Substitutions in a minibinder against a plant F5/8 type C domain

The binder covers a patch of strands, loops and a short helical stretch, where exposed methionine, leucine, proline and tyrosine side chains lie among charged residues. The target is an F5/8 type C domain-containing protein from Mesangiospermae, possibly just one domain of it. All structures and binding outcomes here are computed, and none has been checked by experiment.

Target sequence: MATNTCERFQHRRSSYKELQYISDGDNNGVIYYAGTSFGKHQWINPVLAKNITVTASSPNSRYTDPKALVSKNYQGTCFAGPRREDGKMCSWWMVDIGQEHQLMCNYYTVRQDGSTTFMRSWVLQGSMDGRSWTSLRVHEDDQTICQPGQFASWPITGPSALLPFRFFRVMLTGPATGVSNTCNLCICFLELYGYFR

Starting binder, 79 residues: MSEFSSSDIREYERRFRAVLDSSDPDRAFAEVLIEMARDGSDMDLLFLFSEWYRKNGGSASDSSLLEAFVRFLEWLRRQ

Modelled complex:
């Protein structure tokens, strides 16, 4: 009896931090926060700090560079090219915020790279284990991105916004615009917001 | 290091089973999660679910995170 009524709600004070979306390209998201080593140091690129791992569907290269995806000021060419998975061409960027951390993601921001290859159908996904993926926001023929270097942001309002994930992935579900390279996911910045631990 | 009371876990289990049986389970699930998030004391349960799910993986029989969450509550009740 005493243990089941011992004021366990005090451990409910387990720290979590609200990383609130304020505006596109703000310094309030988890990827920026990782650049400060989660509040401990001055900012450096979170991939260089080794606090976040970024991977793409295509091999790292000059234009597929994990460091660029997590730098809001980069506006050049940056894309994840397709990979054949189970007979399908899949193009994605993935961020692992680290085994000690989880985010209930309720908002996210991307930035279009310098090209006119604009994504139209894509999904933001979360995963607790890096293998099973849950859709956070589905975009179908979304016309929001229509200029090089454009920021765009969206809320995550379904039940998945209140589930803590470690891994996050932006994945094309249809071709991008243009006459060539329509399987390239051409974003140069990703940021994620919500309740972080 | 902390524990959840058996009566609280059983109440959540009953409530989420009712969510499964509702006319709009996804919406009902979202409403309960929002309520849990508003009451910060329940956030640790959601973080614990994520840890459990990572270790145990999804089940082929789970058709949703809601079903996985109910299995998690059953597991937790038995601890």
């Amino acid at each position: 009896m005493a243990t089941n009524t011992c004021e366990r709600f005090q451990h409910r004070r387990s720290s979590y931090k609200e990383l609130q979306y304020i505006s596109d390209g703000d310094n309030n998201g988890v990827i920026y926060y990782a650049g400060t080593s989660f509040g401990k140091h001055q900012w450096i690129n979170p991939v260089l700090a080794k606090n976040i791992t970024v991977t793409a569907s295509s091999p790292n290269s000059r234009y597929t560079d994990p460091k660029a995806l997590v730098s809001k000021n980069y506006q050049g060419t940056c894309f994840a090219g397709p990979r054949r998975e189970d007979g399908k061409m899949c193009s994605w960027w993935m961020v692992d915020i680290g085994q000690e951390h989880q985010l209930m993601c309720n908002y996210y921001t991307v930035r279009q790279d310098g090209s006119t290859t604009f994504m139209r159908s894509w999904v933001l996904q979360g995963s607790m284990d890096g293998r099973s993926w849950t859709s956070l926001r589905v975009h179908e023929d979304d016309q929001t991105i229509c200029q090089p270097g454009q920021f765009a942001s969206w809320p995550i309002t379904g039940p998945s916004a209140l589930l803590p994930f470690r891994f996050f992935r932006v994945m094309l579900t249809g071709p991008a615009t243009g006459v060539s390279n329509t399987c390239n996911l051409c974003i140069c910045f990703l940021e994620l917001y919500g309740y972080f631990r | 290091m902390s524990e959840f009371s058996s009566s609280d876990i059983r109440e959540y289990e009953r409530r989420f089973r009712a969510v499964l049986d509702s006319s709009d389970p996804d919406r009902a699930f979202a409403e309960v999660l929002i309520e849990m998030a508003r009451d910060g004391s329940d956030m640790d349960l959601l973080f614990l679910f994520s840890e459990w799910y990572r270790k145990n993986g999804g089940s082929a029989s789970d058709s949703s995170l809601l079903e996985a969450f109910v299995r998690f509550l059953e597991w937790l009740r038995r601890q």

Helix 3 of the binder supplies most of the starting interface, lying across target M104, M128, P164 and R197, while helix 2 covers target P159 and L162. Each mutant is compared with the parent sequence, meaning the best design up to that point.

The first mutant changes D to Q at position 44 and L to M at position 46, and is predicted to bind about as well as the parent sequence. Binder D44 forms a salt bridge with target R197, and L46 rests on target M104. Glutamine gives up the charge, while methionine stays hydrophobic. The mutant has no reliable pose, so the tie says little about either contact, and neither substitution is kept.

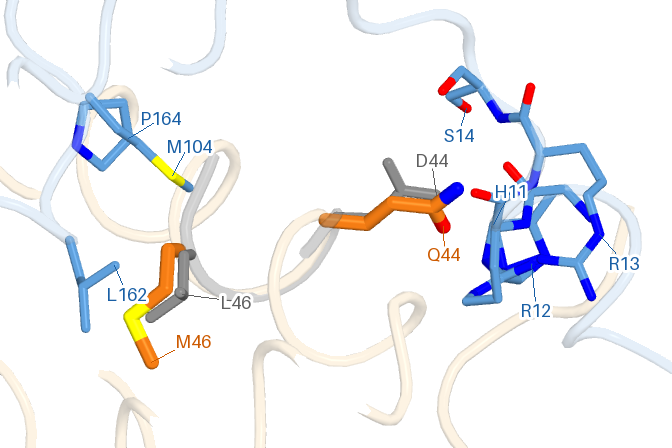
D to Q at 44 and L to M at 46, overlaid on the parent pose near target R12, S14 and M104, with old side chains gray, new ones orange and target residues blue. Throughout, dashed lines are the polar contacts of just the one model drawn; the text goes by what most predictions agree on, which may be fewer bonds.

With E to D at position 3 and F to L at position 47, the binder is predicted to bind more weakly. Its E3 has no lasting target contact, but F47 sits in helix 3 against target Q102, M104, P164 and R197. Leucine may be too small to cover that surface, though the mutant's placement is uncertain.

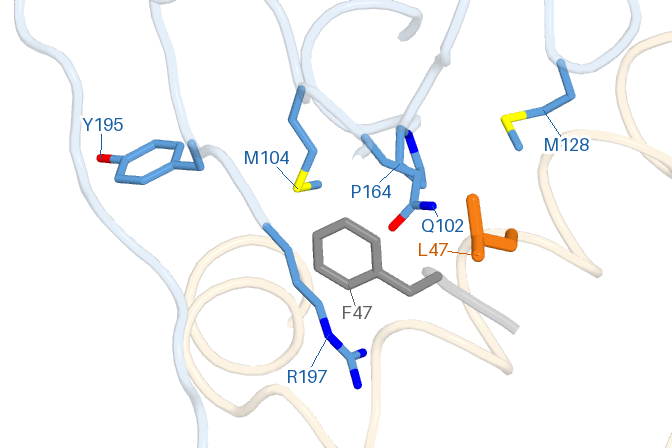
F to L at 47, with target Q102, M104, P164 and R197.

Changing A to R at position 30 and L to A at position 65 also gives weaker predicted binding. Binder A30, in helix 2, touches target P159, and L65, in helix 4, lies against target T134 and L163. Arginine could crowd the proline, or alanine could leave a gap. Without a dependable model, the two cannot be told apart.

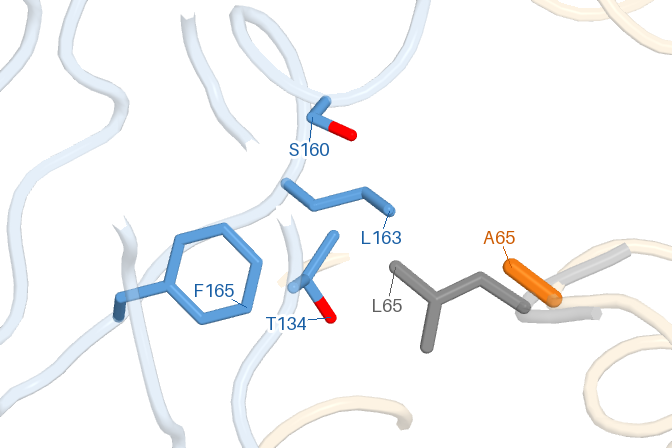
L to A at 65, overlaid on the parent pose beside target T134 and L163.

A mutant with F to Q at position 47 and S to W at position 50 is predicted to bind more weakly. Binder S50 nestles against target M128 and P164, hydrogen bonding to Q102 and the P164 backbone. No clear pose emerges, but tryptophan probably overfills this space just as the neighboring aromatic ring is lost.

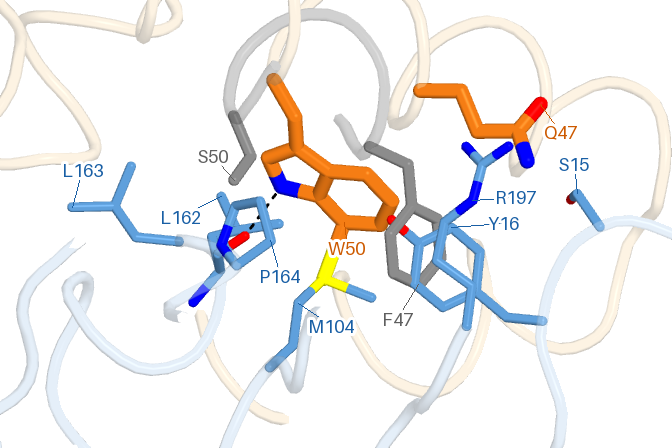
F to Q at 47 and S to W at 50, with target Y16, M104, P164 and R197.

Pairing S to R at position 5 with F to L at position 47 weakens predicted binding and leaves the docking unresolved. Binder S5 is a loop residue with no stable hold on the target. Leucine at 47 has now fared poorly with two different partners outside the interface, which points toward the missing ring.

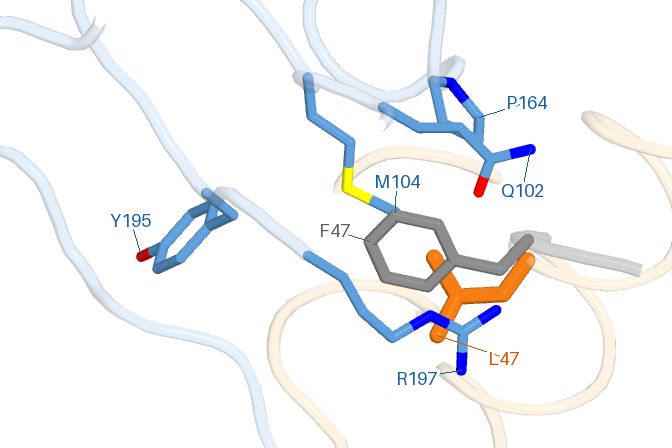
F to L at 47, overlaid on the parent pose among target Q102, M104, P164 and R197.

F to Y at position 4 plus S to Q at position 50 is expected to bind more weakly. Binder F4 makes no regular contact, so suspicion falls on position 50. Glutamine can hydrogen bond, but may be too long to reproduce serine's bonds to target Q102 and P164. Its actual contacts cannot be established.

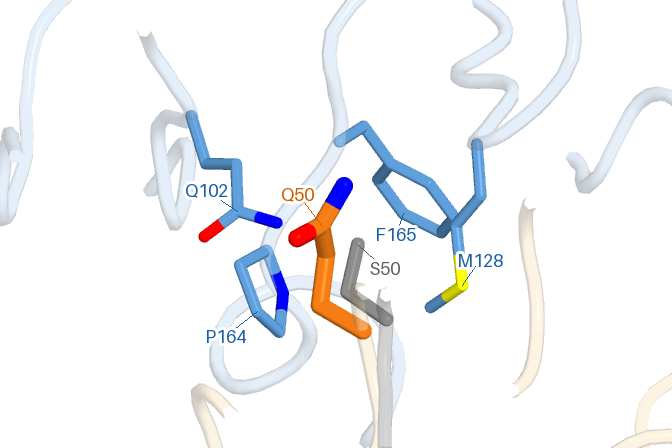
S to Q at 50, overlaid on the parent pose near target Q102, M128 and P164.

Weaker binding is also predicted for E to S at position 3 with F to H at position 47. Histidine keeps a flat ring, but a smaller, more polar one that plausibly suits target M104 and P164 less well. Position 3 lies outside the parent's interface, and the mutant finds no convincing placement.

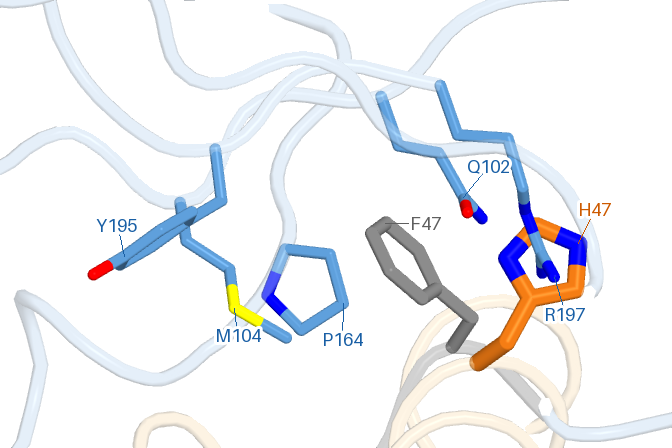
F to H at 47, overlaid on the parent pose with target Q102, M104, P164 and R197.

Substituting S to E at position 5 and D to Y at position 44 yields a mutant predicted to bind more weakly, again with an unsettled pose. Tyrosine cannot form the salt bridge to target R197. However, the mutant with glutamine here lost that charge and held level, so bulk or the partner substitution may matter more.

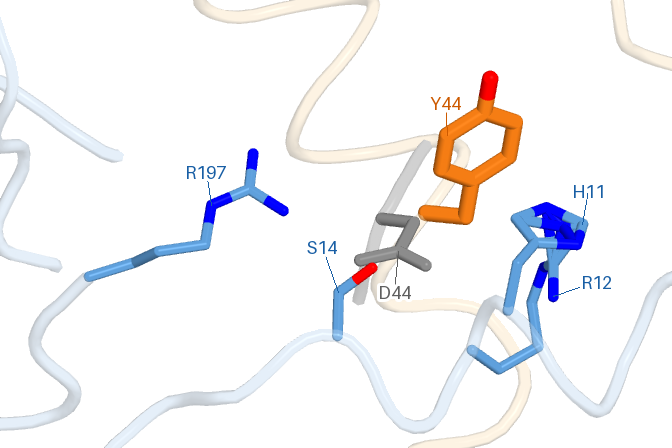
D to Y at 44, overlaid on the parent pose near target H11, R12, S14 and R197.

The combination of F to Q at position 47 and R to H at position 54 is predicted to bind more weakly. Binder R54 lies along target M128 and D129, and histidine has less reach. No trustworthy geometry shows whether that matters, and losing the F47 ring could be explanation enough.

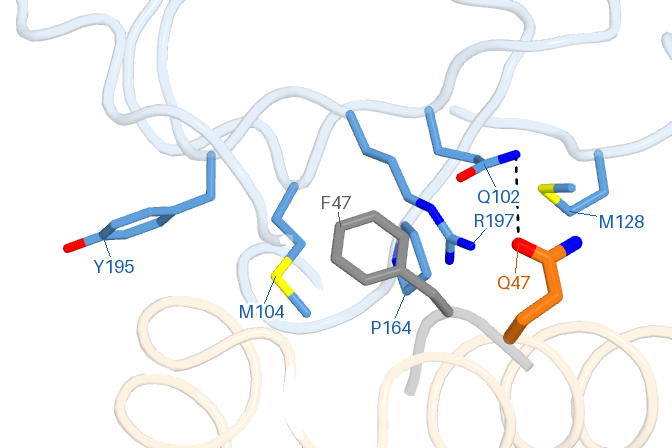
F to Q at 47, with target Q102, M104, P164 and R197.

For A to L at position 30 with S to Q at position 50, the prediction is weaker binding. Both put larger side chains where small ones meet target prolines, P159 and P164 respectively. Crowding is a reasonable guess, although the complex is too uncertain to confirm it. The starting binder remains the parent sequence.

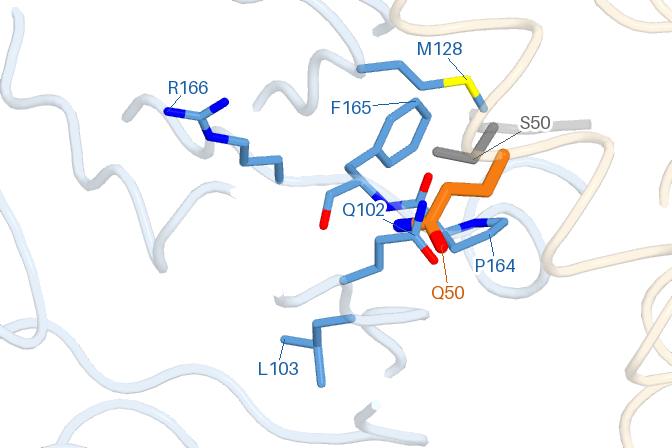
S to Q at 50, overlaid on the parent pose beside target Q102, M128 and P164.

With R to Y at position 54 and R to E at position 78, the binder is predicted to bind much more tightly. Where R54 lay on target M128 and D129, Y54 contacts D129, R166 and F167 and hydrogen bonds to R166. A neutral ring with a hydroxyl may suit this mixed surface better than a positive charge near another arginine. The binder's G57 backbone also gains a hydrogen bond to target R131, and L65 reaches target M128. Position 78 has no steady contact either way, making tyrosine the likelier cause, though it is not tested alone. This mutant becomes the parent sequence.

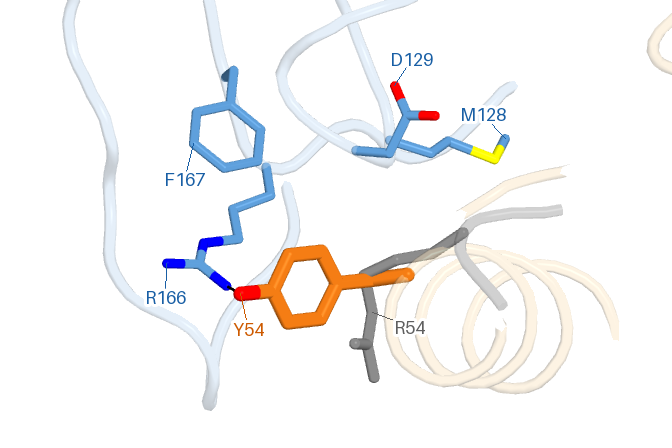
R to Y at 54, with target M128, D129, R166 and F167.

Next come A to R at position 37 and G to K at position 57, which together are predicted to bind more tightly. Binder A37 only grazes target L162, whereas R37 lies against it, presumably using its long hydrocarbon stem. K57 gives up the backbone bond to target R131 and just brushes D129. The binder also shifts: A30 moves from target P159 to L163, I34 picks up P159, L33 leaves L162, and L46 leaves P164. Binder D26 ends up near target D129, a potentially repulsive pairing. So much moves that neither substitution can claim the gain, and both are carried forward.

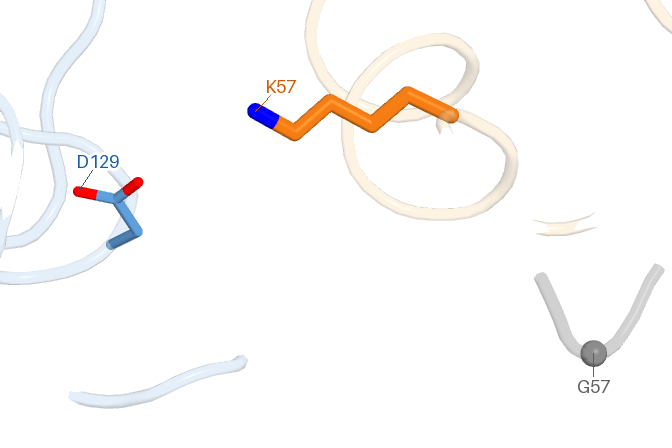
G to K at 57 beside target D129, with the old binder overlaid on the new pose.

D to K at position 8 with F to W at position 47 is predicted to bind far more weakly than this new parent sequence. Binder D8, in helix 1, has no persistent contact, while F47 now touches target Y16 and Y195 as well as its original neighbors. The mutant lacks a credible pose, but a larger ring may simply not fit so enclosed a site.

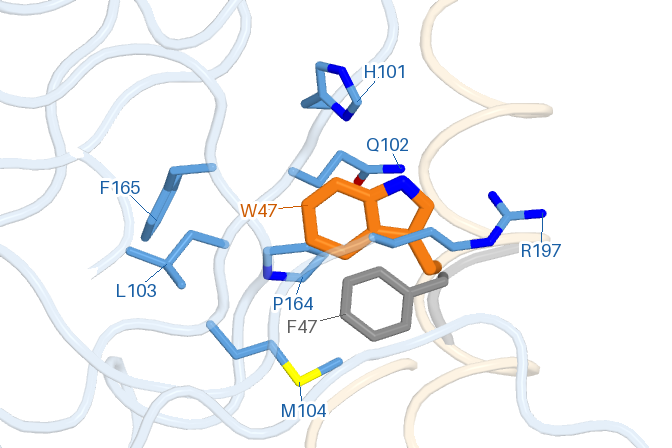
F to W at 47, overlaid on the parent pose with target Q102, M104, P164 and R197.

Much weaker binding is predicted for F to M at position 47 with K to Q at position 57, and the docking is again indeterminate. Binder K57 hardly meets target D129, so position 47 is the stronger suspect. Methionine is hydrophobic but lacks a rigid, flat face, suggesting that shape matters too. The parent sequence stays unchanged.

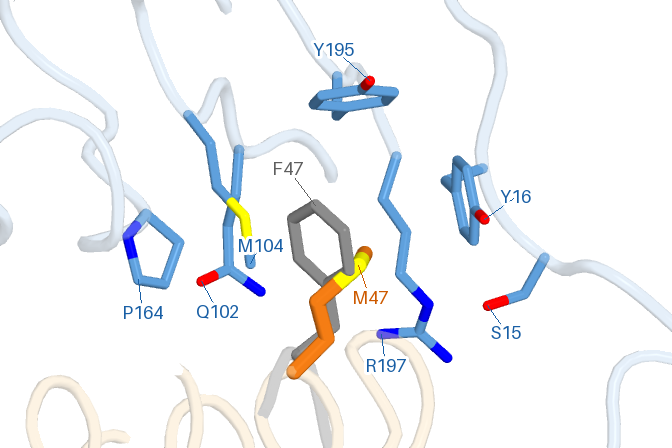
F to M at 47, overlaid on the parent pose among target Y16, M104, P164 and Y195.

A mutant carrying S to E at position 41 and L to D at position 48 is predicted to bind more tightly. Binder L48 makes only glancing contact with target R197, but D48 forms salt bridges with both R12 and R197, a natural match for a carboxylate. As the pose shifts, binder D44 trades its packing on target Y16 for a hydrogen bond to that residue's backbone, and gains a salt bridge and a backbone hydrogen bond to R197. Loop position 41 has no steady contact before or after, so D48 probably contributes more, although the two are not separated. Both are kept.

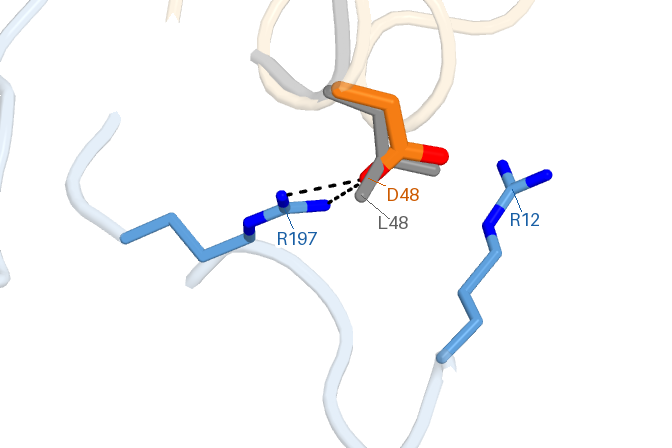
L to D at 48 with target R12 and R197, the old binder overlaid on the new pose.

That mutant is the best design overall, with a confidently modelled interface and much tighter predicted binding than the start. It carries R37, E41, D48, Y54, K57 and E78.

Final binder: MSEFSSSDIREYERRFRAVLDSSDPDRAFAEVLIEMRRDGEDMDLLFDFSEWYYKNKGSASDSSLLEAFVRFLEWLREQ

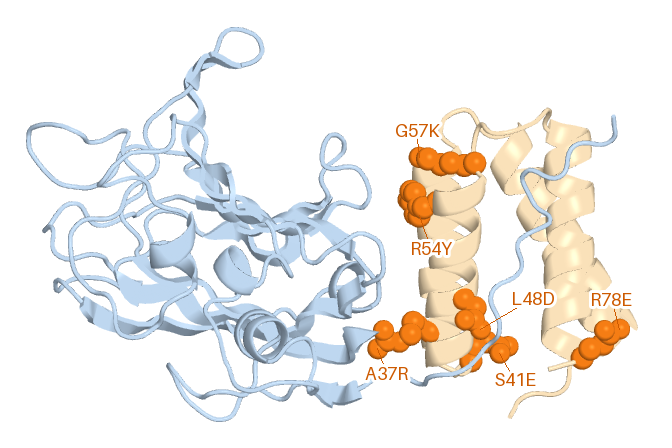
The final complex, with the target pale blue, the binder pale orange and side chains that differ from the start as orange spheres.

The predictions favor a hydrophobic center on helix 3, with binder M43, L46 and F47 gathered around target M104, and a small polar S50 bonding to target Q102. Beside this center they favor acids at binder positions 44, 48 and 51 facing target R197, with D48 also reaching R12. Tyrosine is favored at 54, although in the final pose it rests on target M128 rather than R166. Binder A30, L33, I34 and the stem of R37 provide nonpolar cover for the target stretch from P159 to P164, and binder F72 and W75 lay aromatic rings on target F9.

Although substitutions are only ever tested in pairs, the predictions argue against enlarging position 50, putting tyrosine at 44 and, most consistently, replacing F47. Every mutant with leucine, glutamine, histidine, tryptophan or methionine in its place is predicted to bind more weakly.